Student: The target is an ABM domain-containing protein with this sequence: MSKVSMVGKITCKDGQGDAMEAVFADMVAACKDESGLEIYSYHRGDNNTYWFFALMTNQEAMKGHGQNDAMKQAMAAFGSVMAAPPEMHVTTPVVANGFDC

The starting design is an 88-residue minibinder: GPKRIRSIRVDVEDEDGDDEVDVFVSANDEDGILLIWAWNPSRGENFGFEILTDDDYEYVEADVAGFRIVVEYDDDDETATVTVTVKR

Predicted structure:
Amino acid sequence: MSKVSMVGKITCKDGQGDAMEAVFADMVAACKDESGLEIYSYHRGDNNTYWFFALMTNQEAMKGHGQNDAMKQAMAAFGSVMAAPPEMHVTTPVVANGFDC
Amino acid sequence: GPKRIRSIRVDVEDEDGDDEVDVFVSANDEDGILLIWAWNPSRGENFGFEILTDDDYEYVEADVAGFRIVVEYDDDDETATVTVTVKR
Repeated sequence: MSKVSMVGKITCKDGQGDAMEAVFADMVAACKDESGLEIYSYHRGDNNTYWFFALMTNQEAMKGHGQNDAMKQAMAAFGSVMAAPPEMHVTTPVVANGFDC
Repeated sequence: GPKRIRSIRVDVEDEDGDDEVDVFVSANDEDGILLIWAWNPSRGENFGFEILTDDDYEYVEADVAGFRIVVEYDDDDETATVTVTVKR
């Protein structure tokens, strides 16, 4: 079975980039012991956008990631720094260098 | 196996307020995952979670992030209904 990935976009309020990146750092730290979370990265884009990628071993790891209480606590801080509704999609990796699909 | 989702209905309930709550829903039938994220910009609250679509999926999160979220699936219509209630 293919692994499960997630790609998404989060838009930040003007001037709140440092606060937003601190939320990302807390979320990544909160997830460090999720054995099924193989890649978890946040990327700074243009125009106050941030983009992320997550790679999970399987659907159970994806569910476990969404149920991680420490991540949920860290994630709560997004609400005050987001400027637009988030966009997220569950995806299936089809071809890659750097990881096995 | 994963349930087919042909449509998604989103209902937002806020009896006492005029908050503009945003709800994002994404379904992936191939992996059998329904992803939900609710955001209340007026209160700075958000909450997200995932459901495996082959489970009996009603989910209630009463004490976290200011929301109660219920997801229901209708086999006849193949419709997932996400009801988000703002907690006061």

Where do they meet?

Tutor: The binder's strands lie across a largely nonpolar surface that includes the target's helical Met62 and Met75, loop residues Met82 to Pro86, and strand residues Met88 and Val90. The target's Gln59, Lys63 and Thr92 offer polar partners. Every structure and effect here is computed, and none has been confirmed by experiment.

Student: Would N46Y be a gain or a loss for predicted binding?

Tutor: Neither, so the start remains our baseline, the best design so far. On binder strand 4, Asn46 hydrogen-bonds to the target backbone at Met75 and Ala76. Tyrosine trades those bonds for packing against Met75, Phe78 and Pro86, apparently an even exchange.

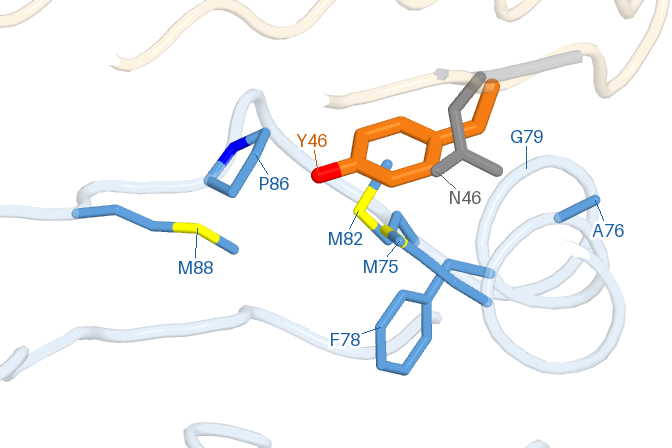
N46Y, with the old side chain gray, the new one orange, and target residues including Met75, Phe78 and Met82 blue. These views use one predicted model apiece and draw its polar contacts as dashes; the text counts only contacts that most of the models share.

Student: Is F49Q bad news for binding?

Tutor: No, it's predicted to be good news, and it enters the baseline. Phe49, on binder strand 4, has no consistent partner, whereas glutamine rests against the target's Met75. The binder also shifts, and its Glu45 gains a salt bridge to the target's Lys13, so the benefit may come from the overall fit.

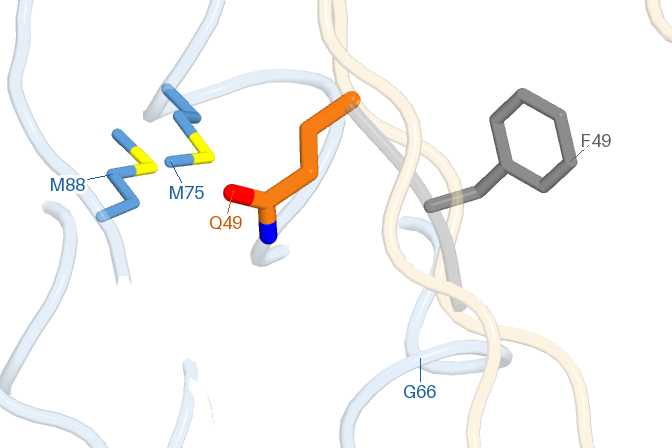
F49Q beside target residues Gly66, Met75 and Met88.

Student: If the binder carried E45D and T53D, would binding get stronger?

Tutor: No, it is expected to weaken, so the baseline stays. On binder strand 4, Glu45 pairs with the target's Lys13, and Thr53 lies against its Gln59 and Lys63. Aspartate shortens the first side chain and charges the second. Either could hurt, but the mutant cannot be placed reliably.

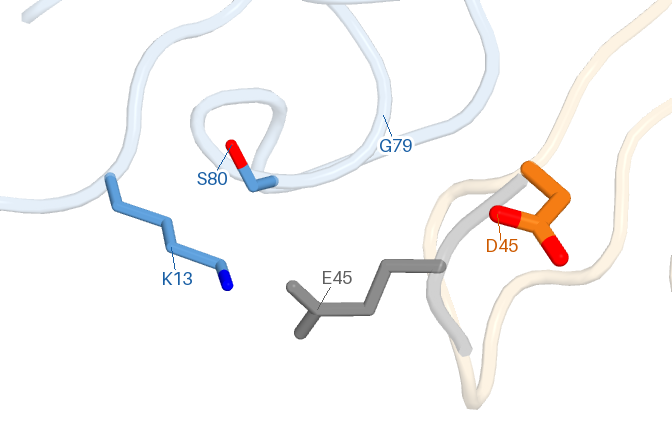
E45D overlaid on the earlier pose, near target residues Lys13, Gly79 and Ser80.

Student: Do W37V and W39H strengthen the binder's hold?

Tutor: No, predicted binding gets far weaker, with no dependable pose. Both tryptophans sit on binder strand 3. Trp37 covers the target's Pro85, Pro86 and Met88, while Trp39 covers its Met82, Ala84 and Pro85 and hydrogen-bonds to the Gly79 backbone. Smaller side chains probably leave this patch exposed, though the two effects can't be separated.

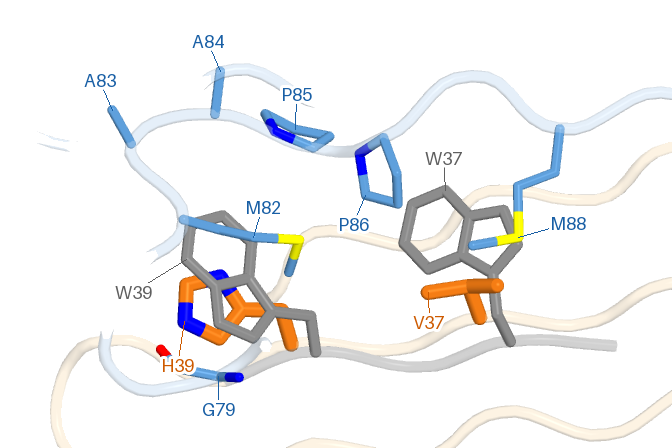
W37V and W39H overlaid on the earlier pose, with target residues Gly79, Met82, Pro85 and Met88.

Student: Would F24T with W37N be a gain or a loss?

Tutor: A predicted gain, and both join the baseline. Phe24, on binder strand 2, only grazes the target, as does threonine. Asn37 gives up most of tryptophan's packing. Elsewhere, the binder's Asn28 gains packing and a hydrogen bond at the target's Val90, while the Lys13 salt bridge disappears. Less bulk may let the sheet settle differently, but neither mutation can take sole credit.

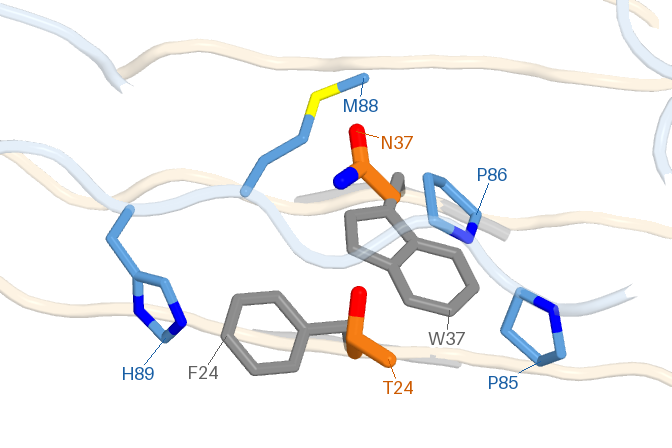
F24T and W37N near target residues Pro85, Pro86, Met88 and His89.

Student: Is I51V bad news for the binder?

Tutor: No, the prediction improves, and valine is carried forward. On binder strand 4, it meets the target's Met62 and Gly66 just as isoleucine does, and the Lys13 salt bridge returns. A slightly smaller nonpolar group may fit this helix more comfortably.

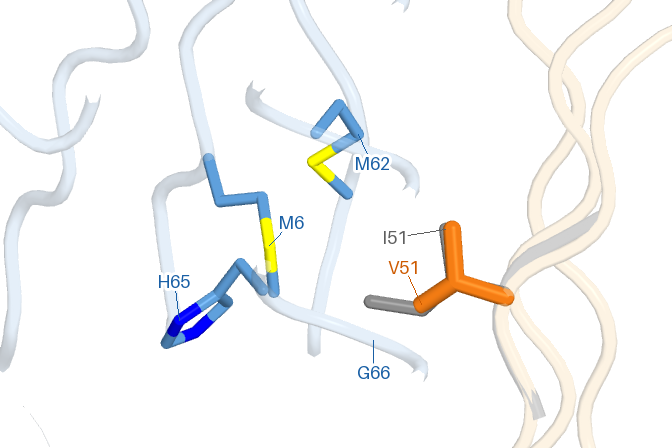
I51V with target residues Met6, Met62, His65 and Gly66.

Student: With N37E, would binding get stronger?

Tutor: No, it is predicted to weaken sharply. The binder's Asn37 just brushes the target's Pro86 and Met88. Glutamate lies against Met88, while the binder's Leu35 loses that contact and the Lys13 salt bridge breaks. Placing a charge against this nonpolar patch is probably costly.

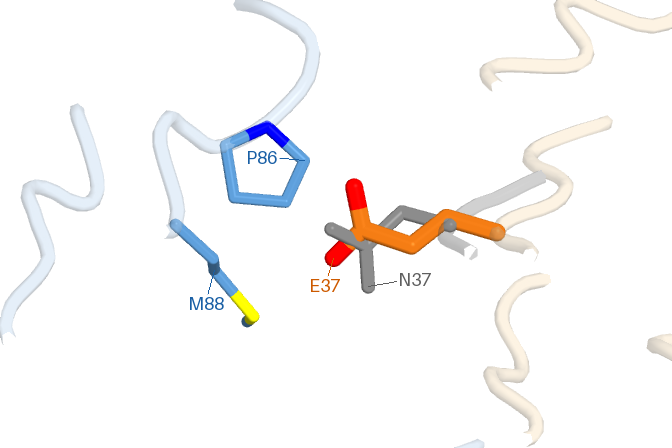
N37E beside target residues Pro86 and Met88.

Student: Do G32T and V51S tighten the hold on the target?

Tutor: No, modelled binding is far weaker, and no trustworthy arrangement emerges. Gly32, on binder strand 3, skims the target's Gln59, and threonine might crowd that spot or strain the backbone. Serine would also remove Val51's nonpolar contact with the target's Met62 and Gly66. Either could be responsible.

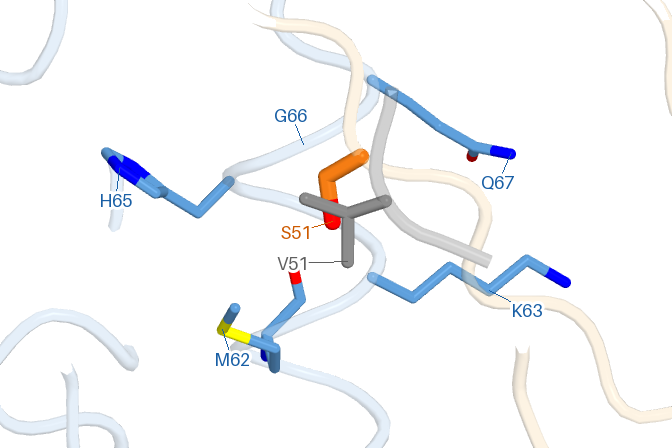
V51S overlaid on the earlier pose, near target residues Met62, His65 and Gly66.

Student: Is E45R a gain or a loss?

Tutor: A predicted loss. The binder's Glu45 pairs with the target's Lys13 and touches Gly79 and Ser80. Arginine instead hydrogen-bonds to the target backbone at Gln73, which seems a poor replacement for an acid facing a lysine.

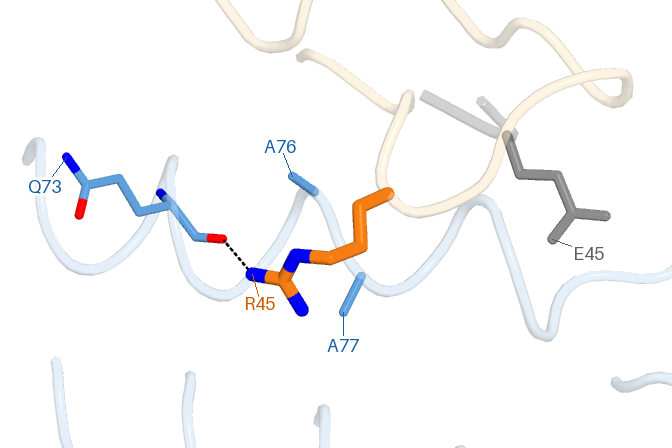
E45R, with the old binder overlaid on the new pose, near target residues Gln73, Ala76 and Ala77.

Student: Is N28D bad news for binding?

Tutor: Yes, very bad news in the prediction. On binder strand 2, both side chains lie against the target's Val90, but the mutant loses the Lys13 salt bridge and the contact between its Leu35 and the target's Met6. The shape hardly changes, so the likely trouble is the new charge or the missing amide hydrogen-bond donor.

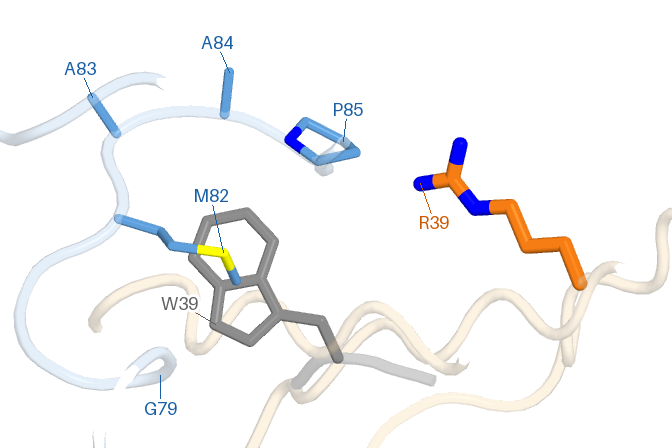
W39R overlaid on the earlier pose, near target residues Gly79, Met82, Ala84 and Pro85.

Student: What about I33N with W39R, on the same baseline?

Tutor: That pair is also predicted to bind far more weakly, without a reliable pose. On binder strand 3, Ile33 nestles among the target's Val4, Gln59, Met62 and Val90, and Trp39 covers the target loop around Met82. The mutant makes one nonpolar anchor polar and the other charged, plausibly undermining both, though their shares are unknown.

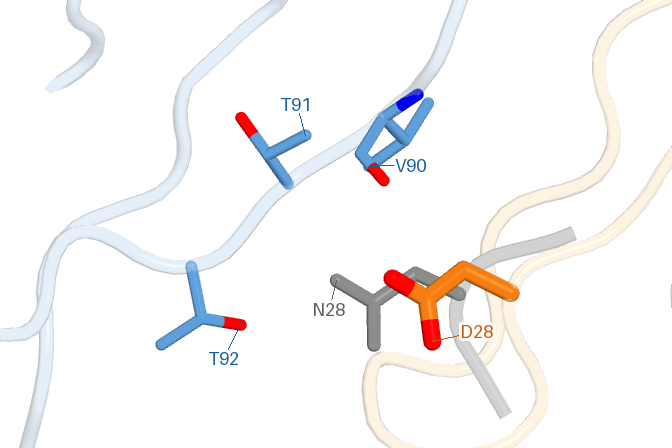
N28D beside target residues Val90, Thr91 and Thr92.

Student: Do L35V and V51Y strengthen the binder's grip?

Tutor: No, computed binding gets much weaker. Leu35, on binder strand 3, reaches the target's Met6, Met88 and Val90, whereas valine makes only glancing contact. Tyr51 adds the target's Met6 and His65 to its neighbours, but its bulk may hold the surfaces apart. Lost reach, crowding or both could explain it.

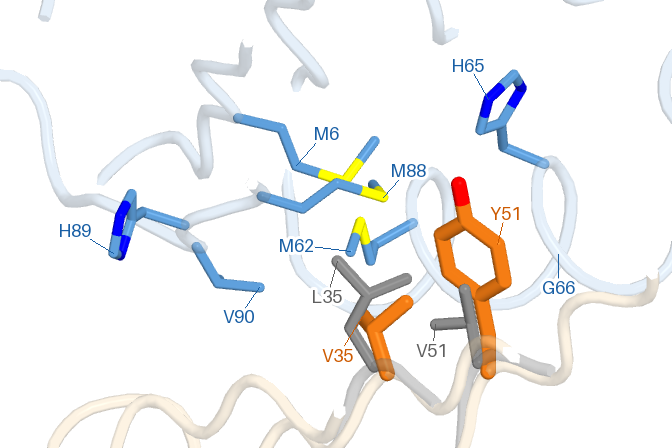
L35V and V51Y with target residues Met6, Met62, His65, Met88 and Val90.

Student: Would E50L be a gain or a loss?

Tutor: Neither, by prediction, so the baseline keeps glutamate. Glu50, on binder strand 4, forms a salt bridge with the target's Lys72, and leucine finds no lasting partner. That bridge appears dispensable.

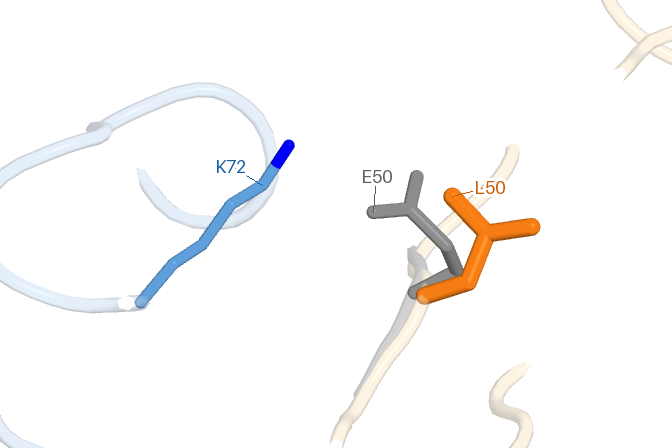
E50L near the target's Lys72.

Student: Is N28R bad news for the binder?

Tutor: Yes, predicted binding falls steeply, and the binder's placement becomes uncertain. Its Asn28 fits against the target's Val90, where a long, charged arginine may have no room. Since aspartate also fares badly, the position seems to prefer something compact and neutral.

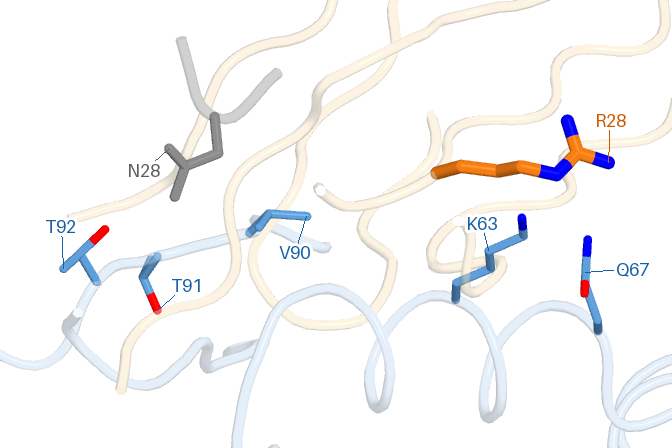
N28R overlaid on the earlier pose, with target residues including Val90, Thr91 and Thr92.

Student: If the binder carried T24M and E50D, would binding get stronger?

Tutor: No, it is expected to weaken greatly. The binder's Thr24 has no stable contact, while methionine reaches the target's Met88. Asp50 keeps the bridge to the target's Lys72, but those to its Lys13 and Lys63 vanish. Because position 50 tolerates leucine, bulk at 24 is a reasonable suspect, though it isn't tested alone.

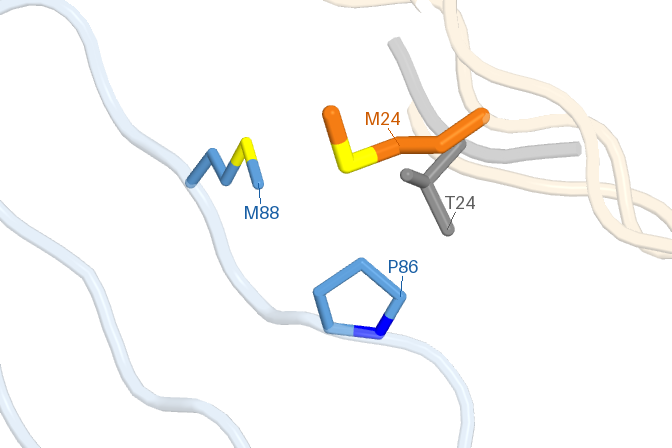
T24M beside target residues Pro86 and Met88.

Student: Do D31H and L35M strengthen the hold on the target?

Tutor: Yes, predicted binding strengthens, and both enter the baseline. In a binder loop, His31 keeps aspartate's backbone hydrogen bond to the target's Gln59, adding packing against Val4 and a hydrogen bond to Thr92. Met35 retains leucine's contacts with the target's Met6 and Met88, though not Val90. Hydrogen bonds to the target's Gln67 and Gln59 also appear elsewhere. The credit belongs to the pair.

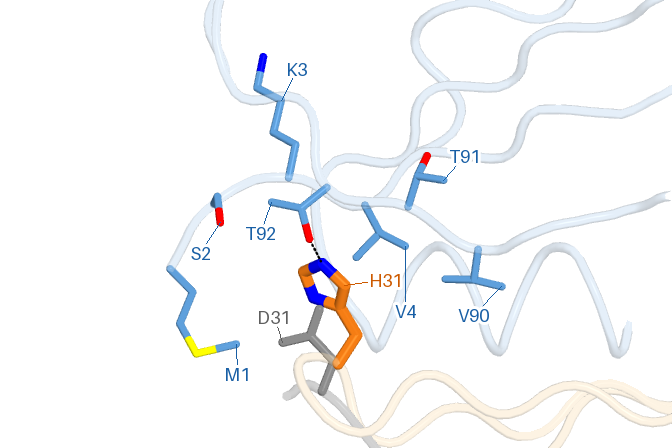
D31H with target residues including Val4, Val90 and Thr92.

Student: Which design is best overall?

Tutor: The one carrying F24T, D31H, L35M, W37N, F49Q and I51V. It is predicted to bind far better than the start, with a confidently modelled interface. Its sequence is: GPKRIRSIRVDVEDEDGDDEVDVTVSANDEHGILMINAWNPSRGENFGQEVLTDDDYEYVEADVAGFRIVVEYDDDDETATVTVTVKR

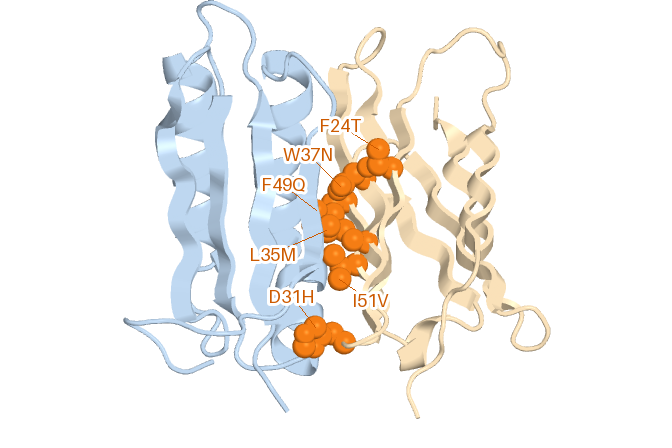
The final complex, with the target pale blue, the binder pale orange, and side chains that differ from the start as orange spheres.

Student: So what does this target want from a binder?

Tutor: The predictions favor a nonpolar core of well-matched size. The binder's Ile33 and Val51 meet the target's Met62, its Met35 meets Met6 and Met88, and its Trp39 covers the loop around Met82, alongside the untested Phe47. Support for positions 33, 35 and 39 comes from paired mutations only.

Around that core, they favor a binder with neutral Asn28 against the target's Val90, Gln49 against Met75, Glu45 facing Lys13, and His31, together with Met35, near Val4. Modest, neutral side chains suit binder positions 24 and 37 as a pair, while position 50 can do without its salt bridge. They argue against charge at 28, an acid at 37 and arginine at 45 and, less certainly, against making the core polar, shortening 35, or adding bulk at 24 or 51.